# Reading a nanobody interface on a helical Hpt domain, one replacement at a time

Target, Hpt domain-containing protein from Eisenbergiella tayi: MKFLKMVLKDTSFKDLCDAMEEQDYEKAFRAVHTLKGVLLNLGLTVQGRYAAALTEALRGRQENEEIKPLFTQLVSSYGEMCSAIKELAETSETGGIQNG
Starting binder, a nanobody: EVKLVESGGGLVQPGGSLRLSCAASGSLSNFLAIGWYRQTPGKQRDLVADIVGGYKKNYGDSVKGRFTISRDNTKNTVYLQMNSLKPEDTAVYYCYGELFDLDEYWGQGTQVTVSS

Computed backbone of the complex, before any changes:
Amino acid sequence: MKFLKMVLKDTSFKDLCDAMEEQDYEKAFRAVHTLKGVLLNLGLTVQGRYAAALTEALRGRQENEEIKPLFTQLVSSYGEMCSAIKELAETSETGGIQNG
Amino acid sequence: EVKLVESGGGLVQPGGSLRLSCAASGSLSNFLAIGWYRQTPGKQRDLVADIVGGYKKNYGDSVKGRFTISRDNTKNTVYLQMNSLKPEDTAVYYCYGELFDLDEYWGQGTQVTVSS
Repeated sequence: MKFLKMVLKDTSFKDLCDAMEEQDYEKAFRAVHTLKGVLLNLGLTVQGRYAAALTEALRGRQENEEIKPLFTQLVSSYGEMCSAIKELAETSETGGIQNG
Repeated sequence: EVKLVESGGGLVQPGGSLRLSCAASGSLSNFLAIGWYRQTPGKQRDLVADIVGGYKKNYGDSVKGRFTISRDNTKNTVYLQMNSLKPEDTAVYYCYGELFDLDEYWGQGTQVTVSS
């Protein structure tokens, strides 16, 4: 599956998570800006919209009250996407048994 | 290679408290998700709590308000503070980690017993 391989190879979400933990908002902006492009190019419009909103909140490279709620929304949506991808991969290989 | 080692399980009275620890062999920043599942005999493992992306904390419905997940990145350790324990919390508790490449790792489990 082409888009599965691209999602698994993309490091921008991990880079965003690292930057948010470090409170490095320049790094966070660059990571989420890249992630937005990746998500929209793959047609993941829900996740892409959350990434776009967070990109705008981070444009000033300073902490503000919008960043953490938007990051939480993106993380939740991205996690759901990852769960769906894993389910598809397992269904293709082993007949859909549960994770773990 | 990722390893997850649980500790802190044991016997506790109803209403009591217990803190579980999960030591990871590497940086916690490597995990998309890390946290705790529990299993009673004959049942599937159920989510107790996890942290996704280092920020989003999730809890199973039956433990909300009683359990708190936290982490210490300097010790590469995730904690589960369990308060107001009930007999139905008796289970084997497993540390669980999922990397950003979606590989999954499980600890060996630690028994928690709440005597009725």

Hpt domains are best known for relaying phosphoryl groups in bacterial signalling. The modelled site lies on the target's helices, where greasy residues (V7, L8, F13, F71, V75) sit among charged ones (E21, E22, K68, K86, E90). Every structure and every binding outcome below was computed; nothing was measured in a laboratory. Residue numbers run straight along each chain, so the nanobody's do not follow an antibody numbering scheme.

In the starting model, all three CDR loops of the binder touch the target. In CDR1, L32 meets F13 and C82. In CDR2, V52 rests against V75, Y55 against K68 and F71, and K56 against T72. In CDR3, F100 sits among F13, K14 and C17, L102 contacts L8, C82 and K86, and both E98 and E104 form salt bridges with K86. From the framework, R71 pairs with E21 and N73 hydrogen-bonds to it. Each variant below carried one replacement and was compared with the current lead, meaning the best design up to that point.

1. With V52K made in CDR2, recognition of the target was predicted to deteriorate, and the starting design remained the current lead. V52 had rested against the target's V75. The model of the variant gave no trustworthy placement for K52, so its new contacts cannot be read. A likely reason is that a charged lysine is a poor partner for a greasy valine.

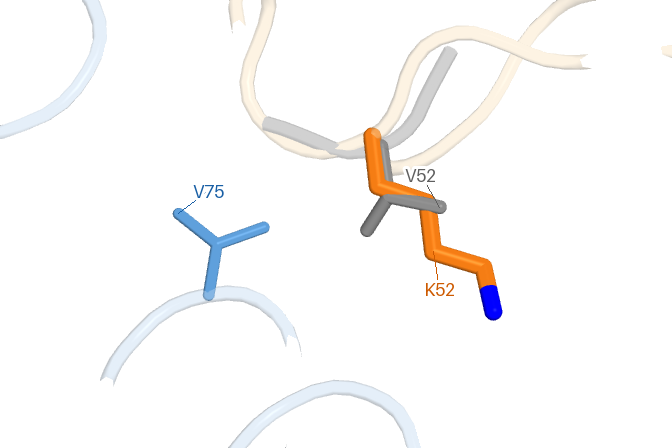
V52K in CDR2, with the old side chain in gray, the new one in orange and target residue V75 in blue. Only one of the repeated predictions is pictured each time, with dashes for its possible hydrogen bonds; the text goes by what most predictions agree on, which may be fewer bonds.

2. The predicted consequence of D101Y, in CDR3, was weakened binding, so the lead did not change. D101 had made only slight contact with the target's L8. No reliable position emerged for Y101, and the contacts therefore explain little. Tyrosine is much larger than aspartate, and its bulk may have been hard to fit here.

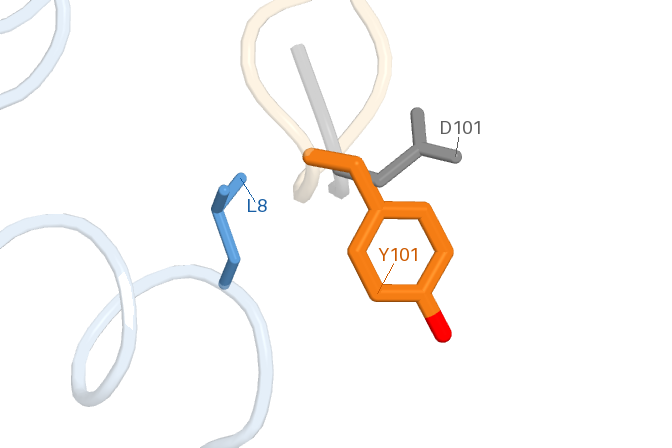
D101Y in CDR3, near target residue L8.

3. Regarding the target, the G53K variant was predicted to be a worse binder than the current lead, which was kept. G53, in CDR2, lay lightly against C17, F71 and V75 of the target. With lysine there, the modelled complex was no longer dependable. Glycine has no side chain, so a long one probably needed space that this close approach did not offer.

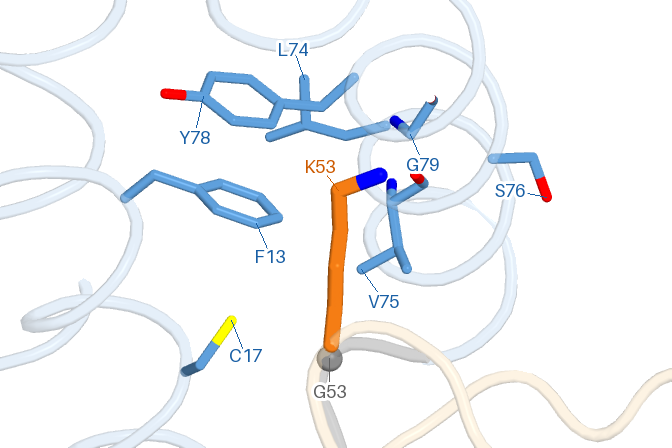
G53K in CDR2, laid onto the earlier design's pose, with target residues F13, C17, L74, V75, S76, Y78 and G79.

4. With Y55V made in CDR2, recognition of the target was predicted to improve by a large margin, and the variant became the current lead. Y55 had touched the target's K68 and F71; V55 kept F71, gave up K68 and gained V75. Nearby, K56 added S76 and L102 added V7. The smaller, wholly greasy side chain probably suits F71 and V75 better than tyrosine did.

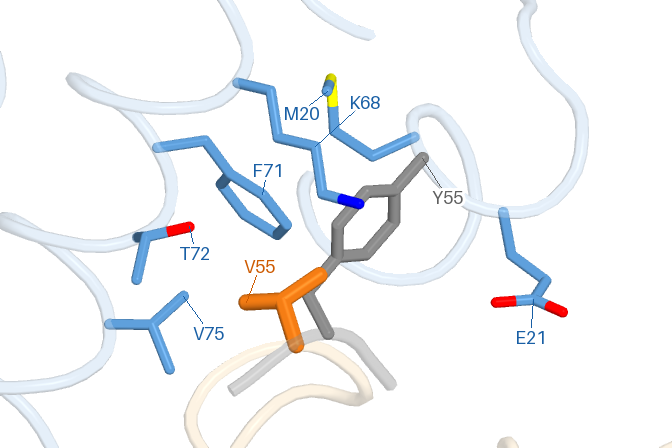
Y55V in CDR2, with target residues M20, E21, K68, F71, T72 and V75.

5. The predicted consequence of F100Y, in CDR3, was severely weakened binding, and the lead with V55 stayed in place. F100 had nestled among F13, K14 and C17 of the target. The variant's model offered no believable placement for Y100. The two side chains differ only by a hydroxyl group, so the added polarity, or the small extra bulk, was probably unwelcome.

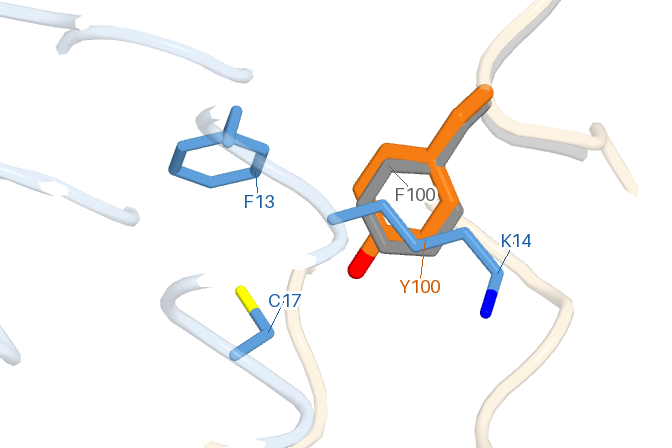
F100Y in CDR3, with target residues F13, K14 and C17.

6. Regarding the target, the E98R variant was predicted to be a better binder than the current lead, and it took over that role. E98, in CDR3, had formed a salt bridge with the target's K86; R98 instead hydrogen-bonded to S83. The backbone of L102 gained a hydrogen bond to K86, while L102's packing on K86 and E104's salt bridge with it were lost. With contacts both won and lost, the model does not clearly explain the gain.

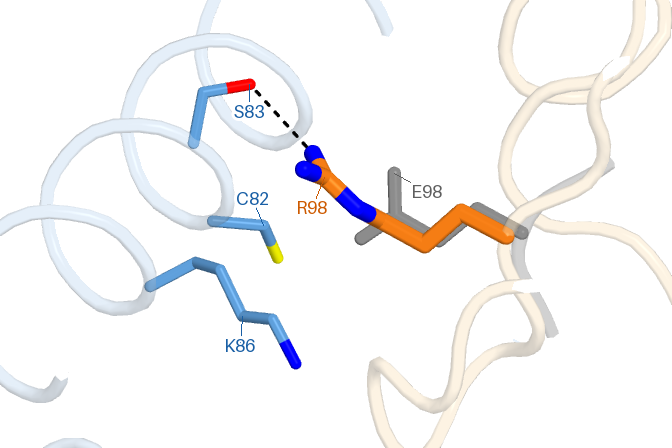
E98R in CDR3, with target residues C82, S83 and K86.

7. With D101E made in CDR3, recognition of the target was predicted to deteriorate greatly, so the lead with V55 and R98 was retained. E101 touched the target's L8 as slightly as D101 had. Its neighbor L102 shifted its packing from V7 to L8. The charge was unchanged and only the length grew, so size is the likelier problem, though the contacts alone do not account for so large a loss.

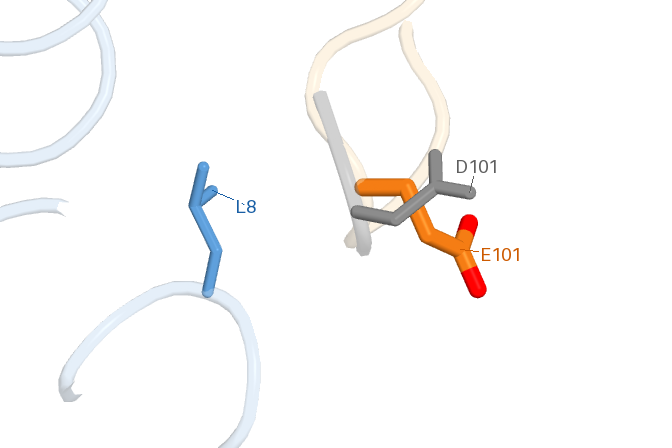
D101E in CDR3, near target residue L8.

8. The predicted consequence of L32Y, in CDR1, was far weaker binding, and the lead was unchanged. L32 had packed against F13 and C82 of the target. Y32 kept F13, lost C82, and gained G79, including a hydrogen bond to that residue's backbone. Meanwhile V55 lost V75 and L102 exchanged V7 for L8. The larger tyrosine probably disturbed greasy packing that the new hydrogen bond did not repay.

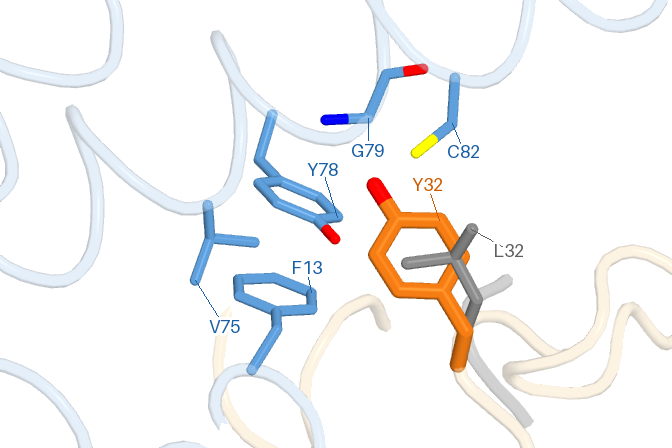
L32Y in CDR1, with target residues F13, V75, Y78, G79 and C82.

9. Regarding the target, the G53R variant was predicted to be a much worse binder than the current lead, which stood. The CDR2 glycine still lay lightly against C17, F71 and V75. Placing R53 there left no pose worth trusting. As with lysine, a long, charged side chain probably could not be accommodated where the loop runs so close to the target.

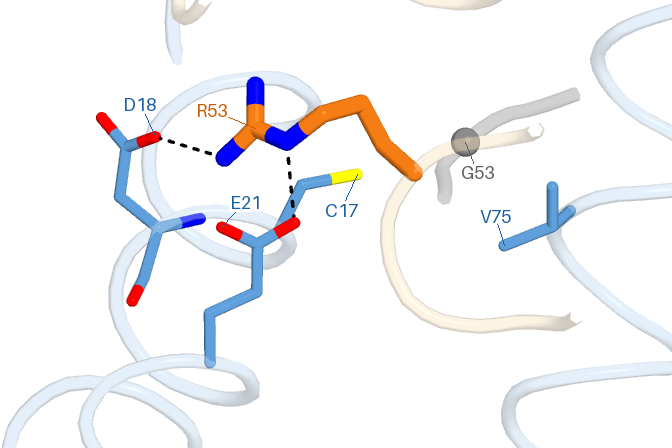
G53R in CDR2, with target residues C17, D18, E21 and V75.

10. With F100W made in CDR3, recognition of the target was predicted to deteriorate sharply, and the lead was not replaced. W100 touched the same target residues as F100: F13, K14 and C17. L102 even regained packing on K86. The contact pattern therefore does not explain the loss; tryptophan's greater size may have strained the fit in a way that a list of contacts cannot show.

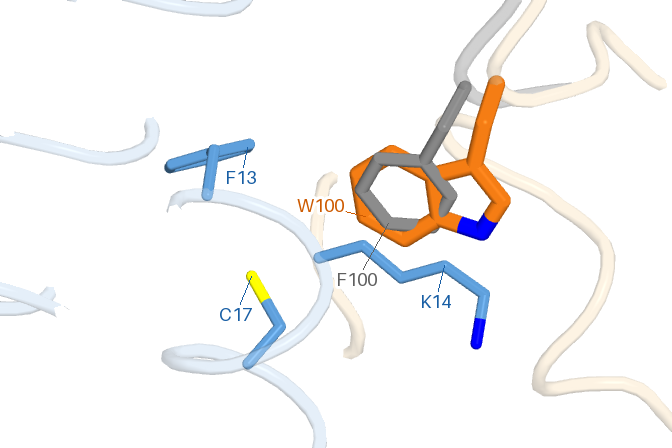
F100W in CDR3, with target residues F13, K14 and C17.

11. The predicted consequence of G53V, in CDR2, was greatly weakened binding, leaving the lead as it was. G53 had its usual light contact with C17, F71 and V75, and again the variant's model placed the new side chain without confidence. Valine is uncharged and fairly small, so charge cannot be the whole difficulty at this position. Any side chain at all may be too much.

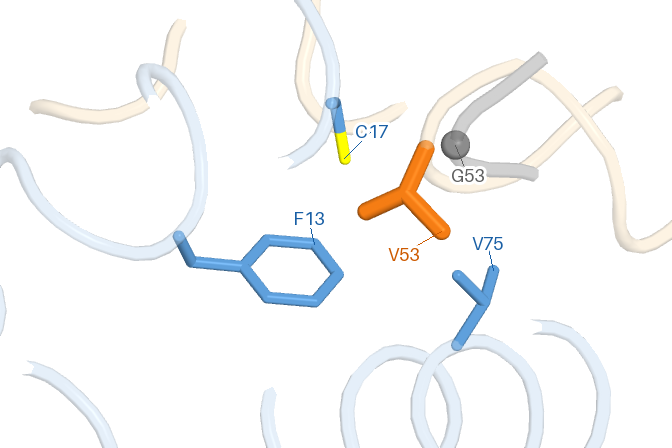
G53V in CDR2, with target residues F13, C17 and V75.

12. Regarding the target, the V55N variant was predicted to be a far worse binder than the current lead, so V55 was kept. In CDR2, V55 had packed on F71, T72 and V75. N55 held on to F71 and T72, and hydrogen-bonded to T72, but lost V75. Asparagine is close to valine in size, so its polarity is the probable fault beside these greasy target residues.

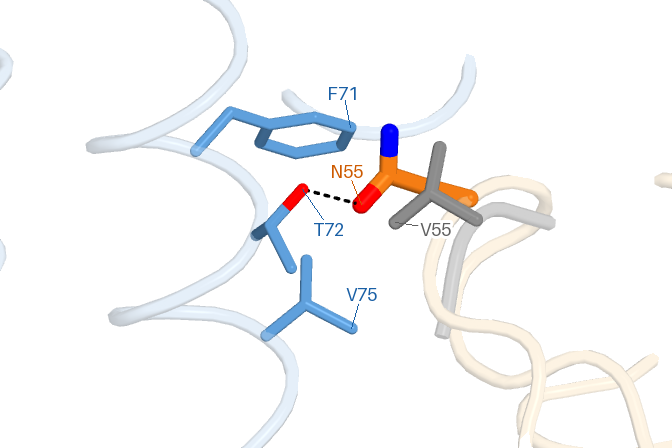
V55N in CDR2, with target residues F71, T72 and V75.

13. With V52D made in CDR2, recognition of the target was predicted to deteriorate heavily, and the lead was carried on. V52 had packed on V75. In the variant, the whole binder settled in a different pose, with D52 against C82, S83 and K86, hydrogen-bonded to S83 and in a salt bridge with K86. An acid pairs naturally with lysine, but here that was probably no substitute for the original arrangement.

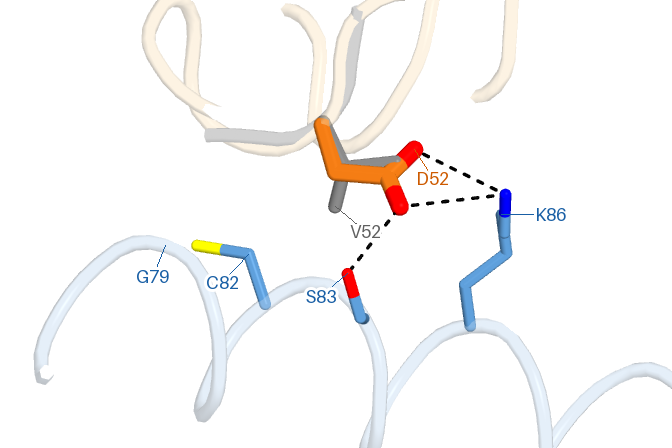
V52D in CDR2, with the old binder laid onto the new pose and target residues G79, C82, S83 and K86.

14. The predicted consequence of S29R, in CDR1, was strengthened binding, and the variant became the current lead. S29 had only grazed K14 and D18 of the target. R29 packed against E22 and formed a salt bridge with it. The likely reason is simple: a positive side chain now met a negative one where the serine had contributed little.

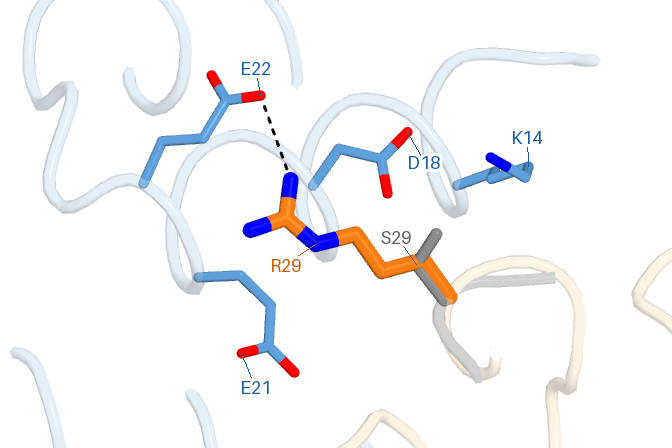
S29R in CDR1, with target residues K14, D18, E21 and E22.

15. Regarding the target, the F100I variant was predicted to be a much worse binder than the current lead, which kept its place. F100 in CDR3 still sat among F13, K14 and C17, whereas I100 had no dependable position. Isoleucine is greasy but lacks an aromatic ring, so greasiness alone was probably not enough here.

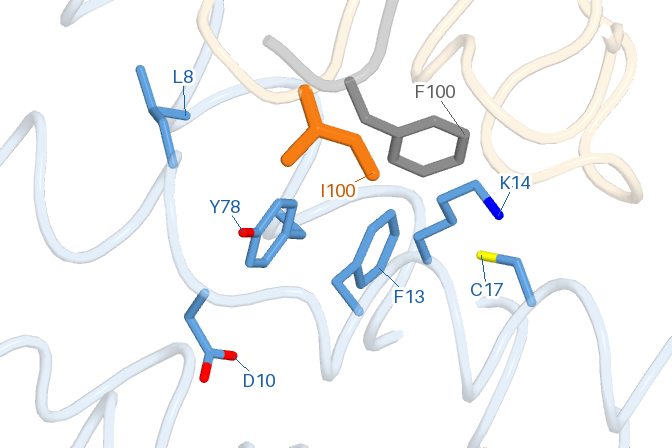
F100I in CDR3, with target residues L8, D10, F13, K14, C17 and Y78.

16. With V52Y made in CDR2, recognition of the target was predicted to deteriorate badly, and the lead with R29 remained. V52 had packed on V75; Y52 packed on G79 instead. Tyrosine carries no charge, so its size is the more likely reason that the contact with V75 was lost.

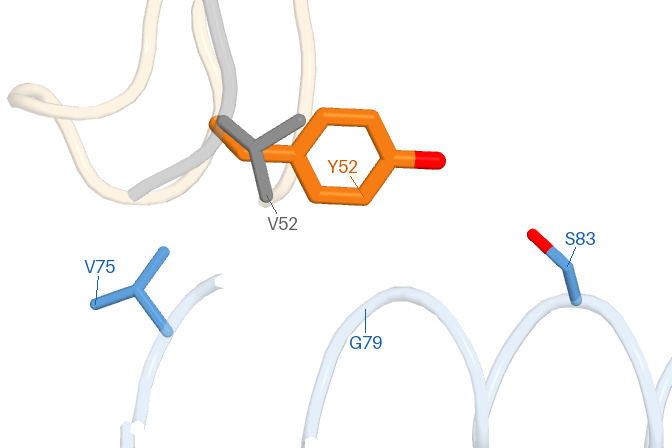
V52Y in CDR2, with target residues V75, G79 and S83.

17. The predicted consequence of F100V, in CDR3, was much weaker binding, so the lead was left untouched. The contacts of F100 with F13, K14 and C17 had no readable counterpart, since V100 was not placed with confidence. Valine is smaller than phenylalanine and has no ring, and probably fills the space among those residues poorly.

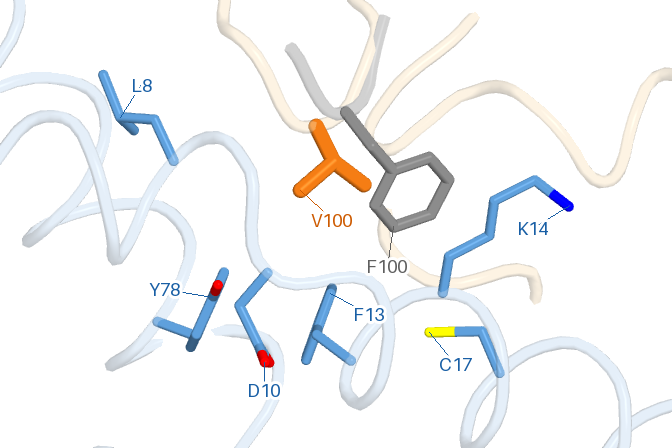
F100V in CDR3, with target residues L8, D10, F13, K14, C17 and Y78.

The overall best design was therefore the start with S29R/Y55V/E98R, predicted to bind far better than the starting nanobody, with a confidently modelled interface.

Final binder: EVKLVESGGGLVQPGGSLRLSCAASGSLRNFLAIGWYRQTPGKQRDLVADIVGGVKKNYGDSVKGRFTISRDNTKNTVYLQMNSLKPEDTAVYYCYGRLFDLDEYWGQGTQVTVSS

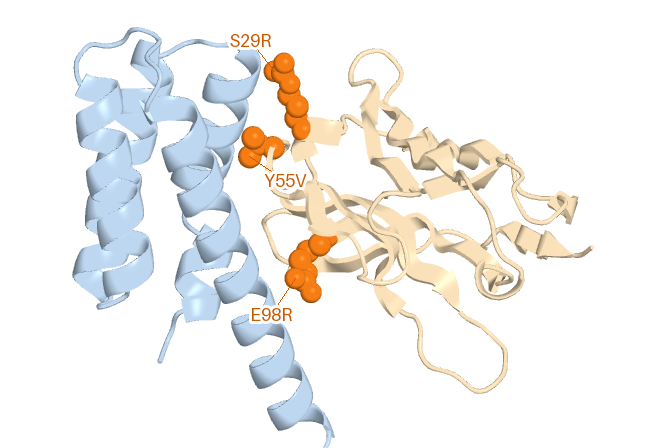
The whole final complex, with the target in pale blue, the binder in pale orange and the side chains that differ from the start as orange spheres.

What does this target want from a binder? The predictions favor a greasy center with charges placed around it. Position 100 should be phenylalanine: tyrosine, tryptophan, isoleucine and valine all fared far worse beside F13, K14 and C17, which suggests that ring, size and lack of polarity all matter. Positions 52 and 55 favor valine near V75. At 52, lysine, aspartate and tyrosine all lost out; at 55, valine beat tyrosine, and asparagine undid the benefit. Leucine at 32 was preferred to tyrosine against F13 and C82.

Position 53 is best left as glycine, since lysine, arginine and valine all failed in prediction. Position 101 favors aspartate over the larger glutamate and tyrosine, although the contacts there say little about why. Around the edge, arginine at 29 suits the acidic E22. Arginine at 98, close to S83, was also favored, but that rests on a single variant whose contacts leave the reason open. The things to avoid are bulk where the loops run close to the target, polar or charged groups facing V75, and the assumption that a new hydrogen bond or salt bridge will pay for lost greasy packing.